# Binder variants against a Clostridiaceae tetratricopeptide repeat protein

Target, a tetratricopeptide repeat protein from Clostridiaceae: MSIKKSIDDLGKLFGKTVLENDKNIDAEKIGSTDLFKIILNKLFHEGNYDKAEDLIFEELEKNDSPEVYEIAMEFYNALLQKSDEELNESNFSREEIYQGLDDIKKFETN

Starting minibinder: SNEPNRLTLETIELLAKMMRIAEEILQDPRKAREIARDREAARLFSEIKALIIELGQPGLTTEQKISILNSIISKLRRLIAISERILNN

Computed backbone of the complex, before any changes:
């Protein structure tokens, strides 16, 4: 049995188990966006804003949807609430926030 | 916001890390065979699956969920350690 298949099977089983609902037929469809949100929240809480930003743009390119765009907007708005000291400690800057906000504008049409 | 949600997120991150390690191992057929033959890794896969099934049982208390999730996390970390050892030598 391939190690990749074994891990993939565990991941699907775990996702189904923790995202359970009355009709569990959409677990695979929900899992991708839900996984994105979970990982993004973790990166943001850790102060790893560069990686969080990379993840956001990867998801926007793959899934140009209003939900992903709103999550991207919430991310940058949350960063705007951080002090300059907090941003500097995470090797991020206000200039990068404004550049990011400008860069995501092309995804707003959805 | 609570301990089960935090442990769930940690479990997802460990699964993602293990998927990345698995992809690297598969690029080297000898490492792929070594991990496929590793009895502890095979046992860990089976034990993690059983714990995830247990986590899905109705009627679990918050304390029971935390215990099961911590067990899953511990075993995933051990599986990652075995896999990294094989990957790196």
């Amino acid at each position: 049995m391939s190690i990749k298949k074994s891990i993939d099977d565990l991941g699907k089983l775990f996702g189904k188990t923790v995202l359970e609902n009355d009709k569990n037929i959409d677990a695979e469809k929900i899992g991708s966006t839900d996984l994105f949100k979970i990982i993004l929240n973790k990166l943001f809480h850790e102060g790893n804003y560069d990686k969080a930003e990379d993840l956001i743009f990867e998801e926007l390119e793959k899934n140009d949807s209003p939900e992903v765009y709103e999550i991207a907007m919430e991310f940058y708005n949350a960063l705007l609430q951080k002090s300059d000291e907090e941003l500097n400690e995470s090797n991020f800057s206000r200039e990068e926030i404004y550049q990011g906000l400008d860069d995501i504008k092309k995804f707003e049409t959805n | 916001s609570n301990e089960p949600n935090r442990l769930t997120l940690e479990t997802i991150e460990l699964l993602a890390k293990m998927m990345r390690i698995a992809e690297e191992i598969l690029q080297d057929p000898r490492k792929a065979r070594e991990i496929a033959r590793d009895r502890e890794a095979a046992r860990l896969f089976s034990e993690i699956k059983a714990l995830i099934i247990e986590l899905g049982q109705p009627g679990l208390t918050t304390e029971q969920k935390i215990s099961i999730l911590n067990s899953i996390i511990s075993k995933l970390r051990r599986l990652i350690a075995i896999s990294e050892r094989i990957l790196n030598n």

Every structure and outcome here is a model's prediction, and none was measured in an experiment.

## Trial 1: M18F

In predicted binding, M18F left the binder inferior to the starting design, the first baseline. M18, in helix 1, had rested against target I3 and I7. The variant could not be placed reliably, perhaps because a rigid ring fitted there less easily than flexible methionine.

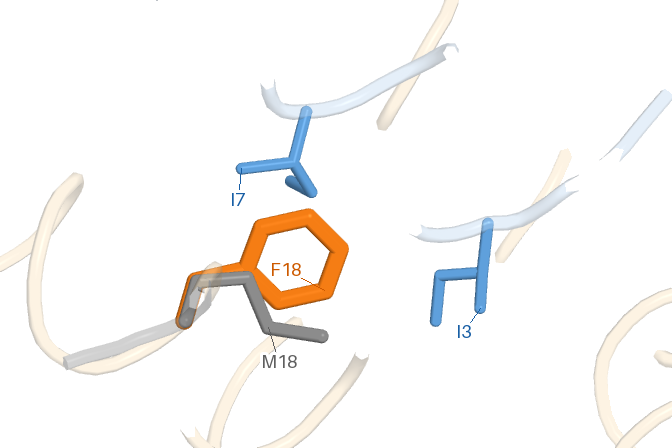
M18F overlaid on the earlier pose by target I3 and I7, with the old side chain gray, the new one orange and target residues blue. In every panel, a dashed line is a polar contact in that particular model; some don't hold up in repeat predictions, and the text doesn't count them.

## Trial 2: L15T and I52F

Predicted affinity with L15T and I52F was compromised. From helices 1 and 3, both original residues had touched target F14, with I52 also reaching target L13. No dependable complex emerged. Threonine may have offered too little hydrophobic surface, or phenylalanine too much bulk.

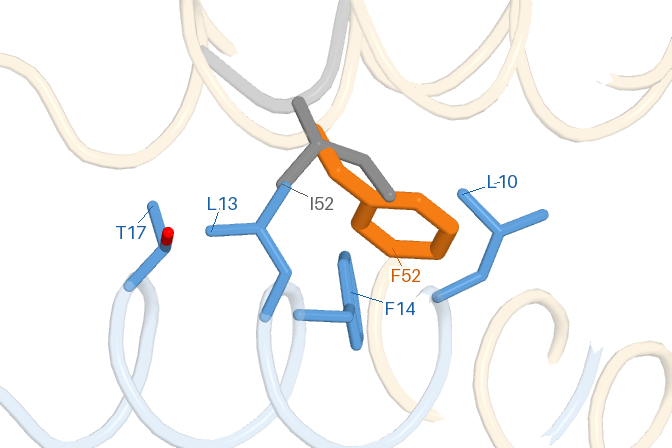
I52F overlaid on the earlier pose by target L10, L13, F14 and T17.

## Trial 3: A22S, K49G and L55K

Applied to the baseline, A22S, K49G and L55K disfavored modelled binding. The original residues had met target I3, L10 and T17, respectively, while the variant's placement was uncertain. Added polarity could have spoiled packing, and glycine could have loosened helix 3.

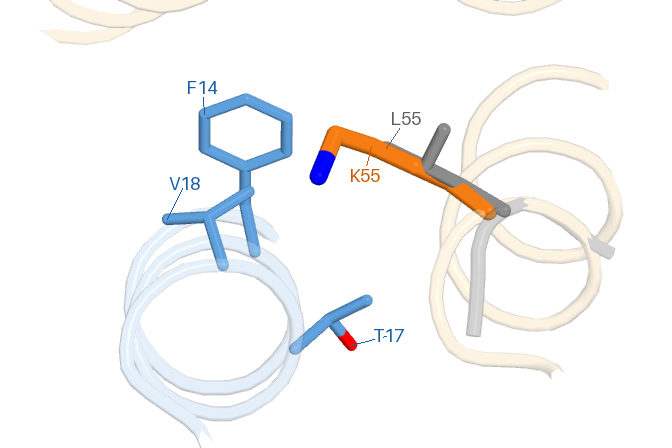
L55K overlaid on the earlier pose by target F14, T17 and V18.

## Trial 4: F45I

Think of F45I as a predicted upgrade to binding, and the new baseline. In helix 3, isoleucine kept the contacts with target S6, I7 and L10 but gave up I3, while binder A22 gained target K4. The smaller hydrophobic side chain may have let the helices settle together better.

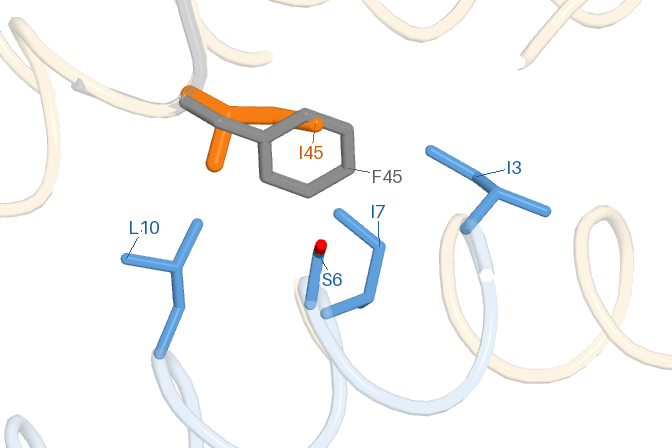
F45I in the new pose, with target I3, S6, I7 and L10.

## Trial 5: M19K, A22V and K49I

M19K, A22V and K49I put the binder below the baseline in expected binding. Position 19 traded packing against target I7 for a salt bridge to target D8, while the other two kept their partners. The binder shifted, and its M18 and L26 lost target I3, which may have outweighed the new charge pair.

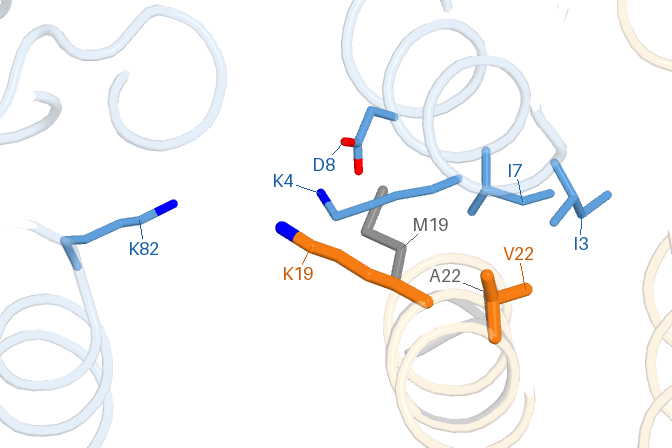
M19K and A22V in the new pose, with target I3, K4, I7, D8 and K82.

## Trial 6: I12F and M19S

Computed affinity with I12F and M19S was greatly improved, and both changes were kept. In helix 1, I12 had touched target F14 and I30. The new ring reached target F14, G15, N41, K42 and H45, and the residue made a backbone hydrogen bond to H45. Position 19 exchanged target I7 for a hydrogen bond to target D8.

The binder also moved, bringing its N5 onto target I38 and its L9 onto target K37 and I38. Broader aromatic packing plausibly helped, but neither change was tested alone.

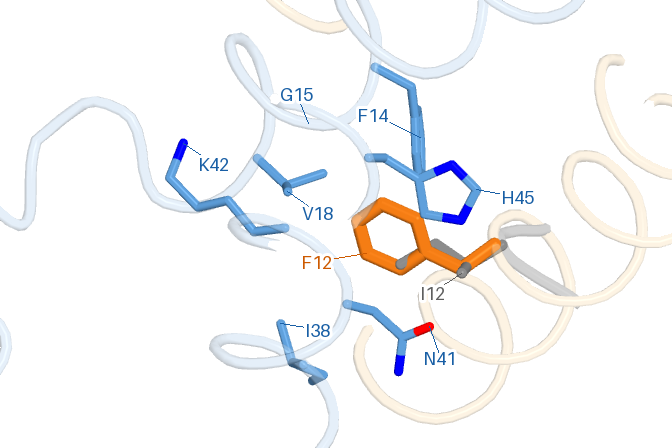
I12F in the new pose, with target F14, G15, V18, I38, N41, K42 and H45.

## Trial 7: N5I, L15W and S19Q

On the new baseline, N5I, L15W and S19Q worked against predicted binding. I5 added target I30, and Q19 still bonded to target D8. Tryptophan gained target I7 but abandoned F14, and binder F12 lost some of its contacts, suggesting that the extra bulk disturbed neighboring packing.

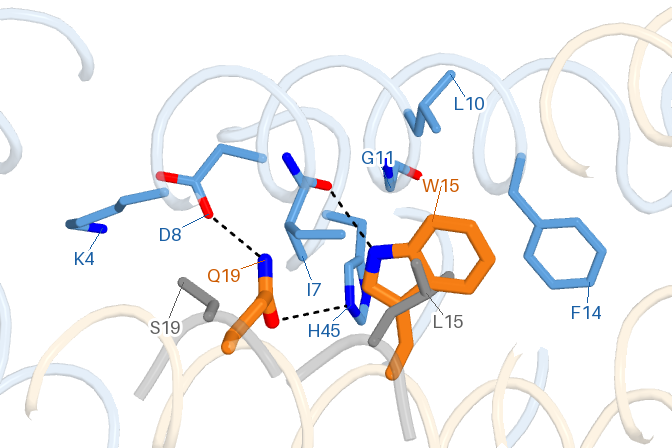
L15W and S19Q with target K4, I7, D8, L10, G11, F14 and H45.

## Trial 8: L9A and I53M

L9A with I53M amounted to a large downgrade in modelled binding. Alanine no longer reached target K37 and I38, whereas position 53 only grazed target L13 before and after. That made the lost leucine the likelier cause, though the pairing left it unproven.

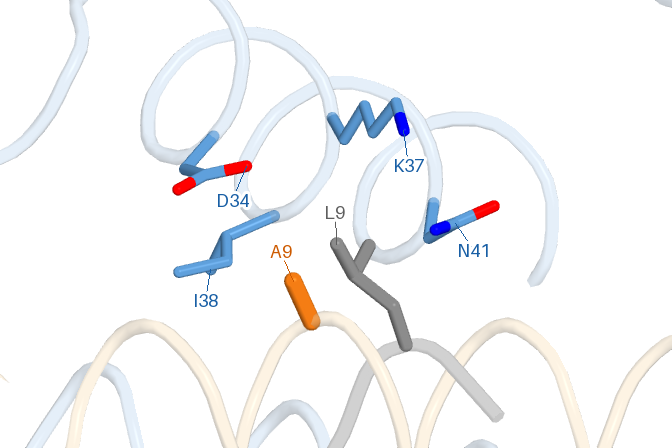
L9A with target D34, K37, I38 and N41.

## Trial 9: S19E, L26E and N70R

For binding the target, S19E, L26E and N70R were predicted to be inferior to the baseline. E19 hydrogen-bonded to target H45 but put a negative charge beside target D8, serine's former partner, so repulsion was a plausible cost. E26 lost target I3, and position 70 stayed off the interface.

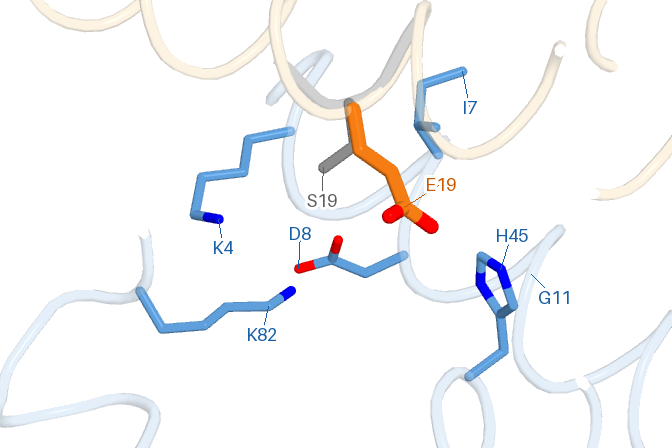
S19E with target K4, I7, D8, G11, H45 and K82.

## Trial 10: L9K

Expected affinity with L9K was severely compromised. Lysine lost leucine's hold on target K37 and I38. Binder N5 also left target I38, and binder F12 left target N41 and K42. A positive charge probably suited this spot poorly, between a hydrophobic side chain and another lysine.

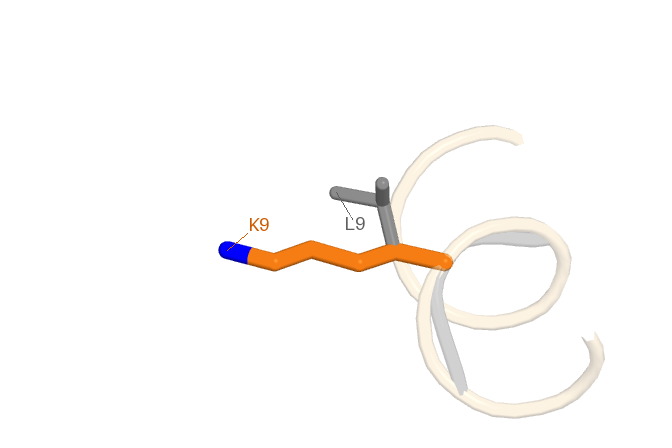
L9K in the new pose, with no target residue near enough to draw.

## Trial 11: T8I

Applied to the baseline, T8I was binding-neutral in the prediction and was not kept. Both side chains lay against target F14, V18 and I38, so this helix 1 position apparently accepted either branched residue, with or without a hydroxyl.

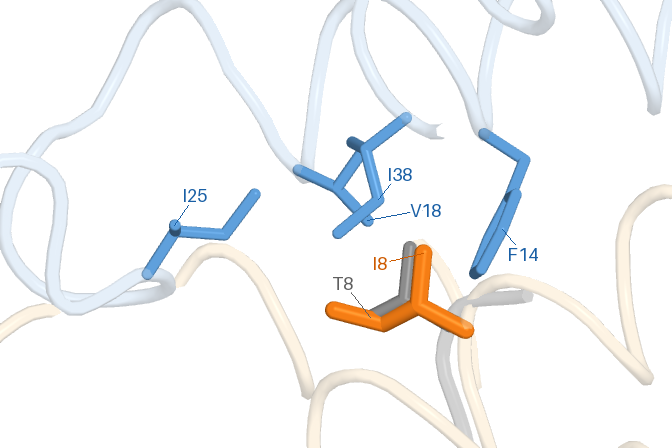
T8I with target F14, V18, I25 and I38.

## Trial 12: A16S, E23D and L55V

Together, A16S, E23D and L55V were an upgrade to computed binding, and all three entered the baseline. In helix 1, S16 turned a glancing contact with target H45 into a hydrogen bond. D23 formed a salt bridge with target K4 and shed glutamate's closeness to the like-charged target E86. In helix 3, V55 only brushed target F14 and T17, where leucine had packed. Better polar pairing may explain the gain, but no change was isolated.

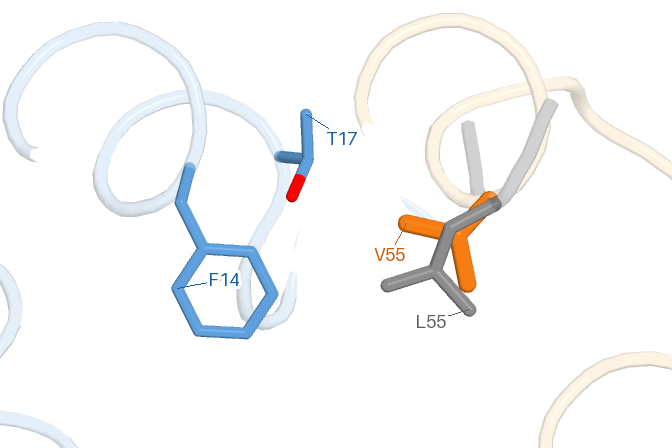
L55V with target F14 and T17.

## Trial 13: D23S and K49M

D23S and K49M left predicted binding on par with the baseline, which stayed in place. Serine still touched target K4 without the salt bridge. Methionine met target L10 as lysine had, suggesting that position 49 contributed through its nonpolar chain more than its charge.

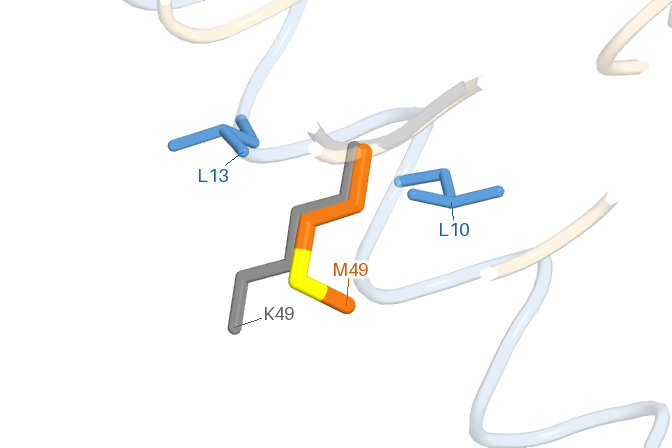
K49M with target L10 and L13.

## Trial 14: N2P

Modelled affinity with N2P was essentially unaltered, and the change was dropped. Neither residue at this loop position made lasting contact with the target, so proline presumably had little to disturb.

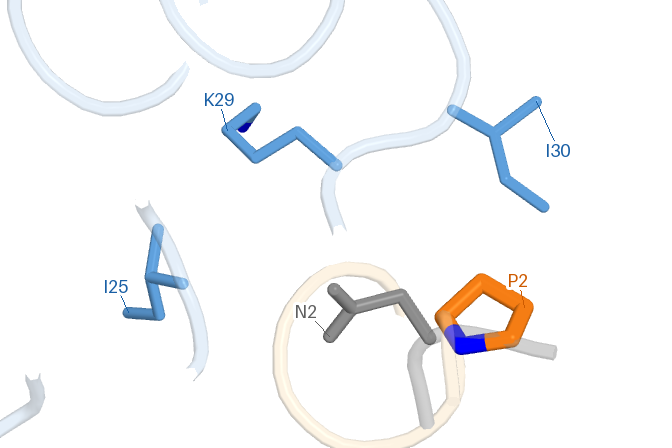
N2P with target I25, K29 and I30.

## Trial 15: L26D

Added to the baseline, L26D was neutral for expected binding and was not retained. Leucine had leaned on target I3 and K4, whereas aspartate hydrogen-bonded to target S2 and the backbone of K4. Acidic side chains often suit the start of a helix, as on the target here, and these bonds may have repaid the lost packing.

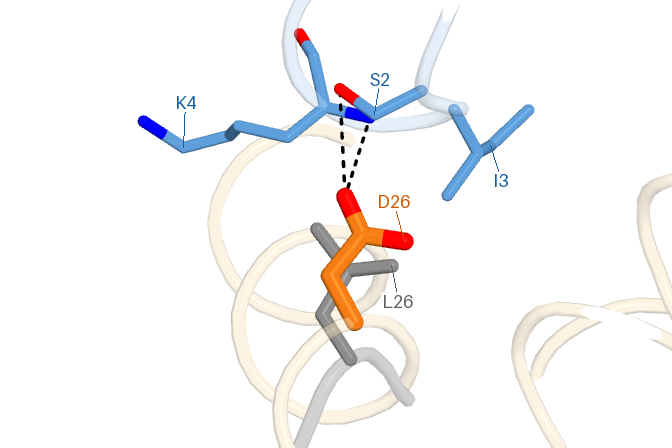
L26D with target S2, I3 and K4.

## Trial 16: F12Y, D23F and K65I

Think of F12Y, D23F and K65I as a major predicted downgrade to binding. Tyrosine kept most of the ring's contacts but lost target V18. Two salt bridges vanished, from D23 to target K4 and from K65, in helix 4, to target D22. Since trial 13 had tolerated losing the first, suspicion fell more on the second or on the added hydroxyl, though bulk at position 23 could also have mattered.

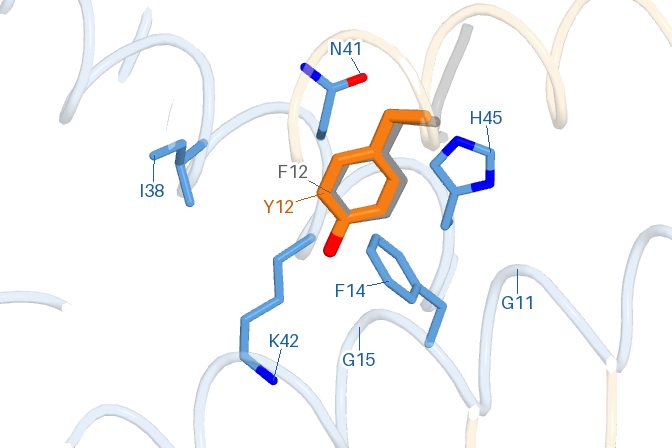
F12Y with target G11, F14, G15, I38, N41, K42 and H45.

## Trial 17: D23A

In computed binding, D23A was level with the baseline and was not adopted. Alanine stayed against target K4 without any charge pairing, the cleanest sign that this salt bridge was dispensable.

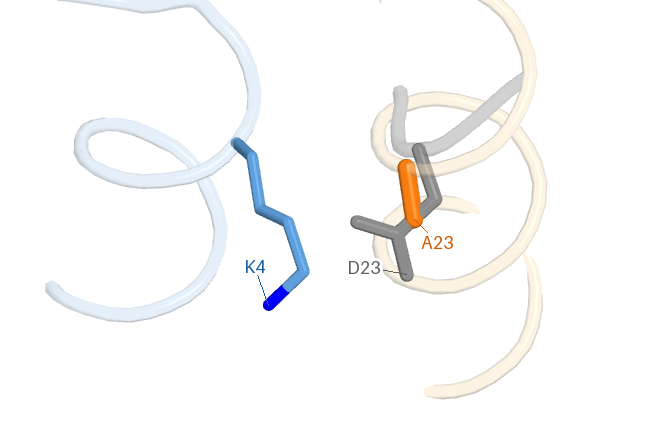
D23A with target K4.

## Trial 18: L9Q

Predicted affinity with L9Q fell sharply. Glutamine kept target I38 but lost K37. Taken with the alanine and lysine variants, this suggested that position 9 needed both reach and hydrophobic character.

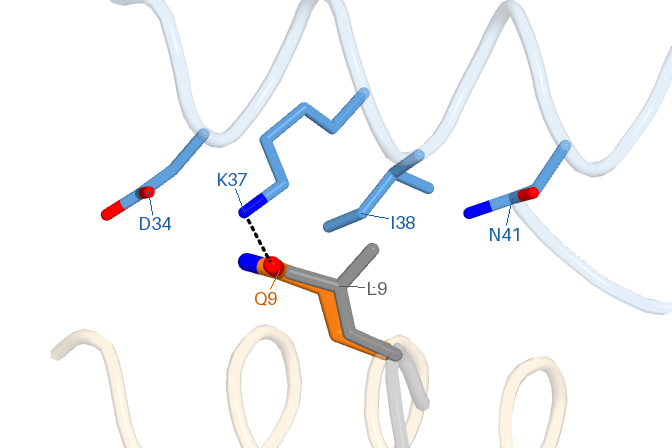
L9Q with target D34, K37, I38 and N41.

## Trial 19: F12D, S19D and I48T

Applied together, F12D, S19D and I48T strongly disfavored modelled binding. The variant had no trustworthy placement, so only the old contacts offered clues. The changes removed the broadly packed ring, turned the partner of target D8 into another acid, and made a helix 3 contact with target L10 more polar. Any of these could have hurt.

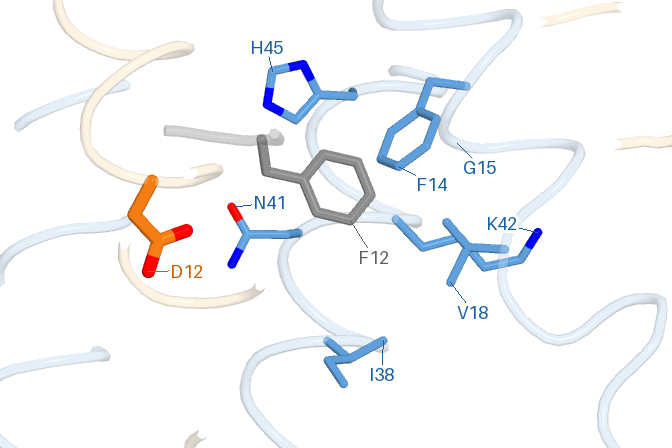
F12D overlaid on the earlier pose by target F14, G15, V18, I38, N41, K42 and H45.

## The best design and what the predictions favor

The best design came from trial 12 and was predicted to bind far better than the start, with a confidently modelled interface. It carried I12F, A16S, M19S, E23D, F45I and L55V.

Final sequence: SNEPNRLTLETFELLSKMSRIADEILQDPRKAREIARDREAARLISEIKALIIEVGQPGLTTEQKISILNSIISKLRRLIAISERILNN

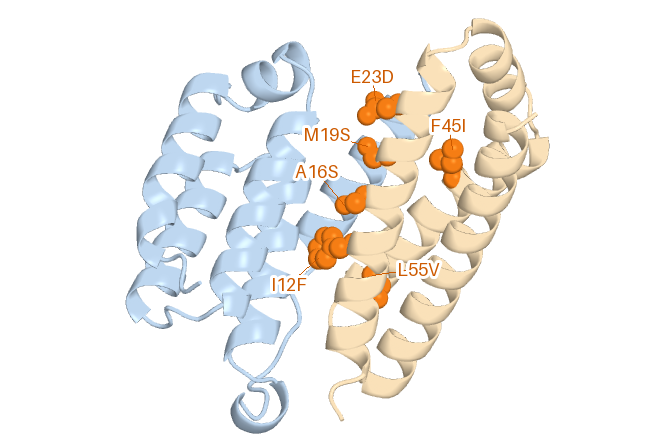
The whole final complex, with the target pale blue, the binder pale orange and side chains that differ from the start as orange spheres.

The predictions favor a largely hydrophobic face on binder helix 1. Leucine at position 9, against target K37 and I38, has the firmest support. Phenylalanine at 12, spanning target F14 to H45, and leucine at 15 also look preferred, though both were only varied alongside other changes. Along target S6 to L10, methionine at binder position 18 and isoleucine at 45 each did better than phenylalanine.

Around that face, the favored design pairs binder S16 with target H45, S19 with target D8, and K65 with target D22, although their separate contributions are unknown. Binder positions 2, 8, 23 and 26 allow some variation. The predictions argue against small or polar residues at 9 and extra bulk at 18 or 45, and more tentatively against replacing the ring at 12 or placing an acid opposite target D8.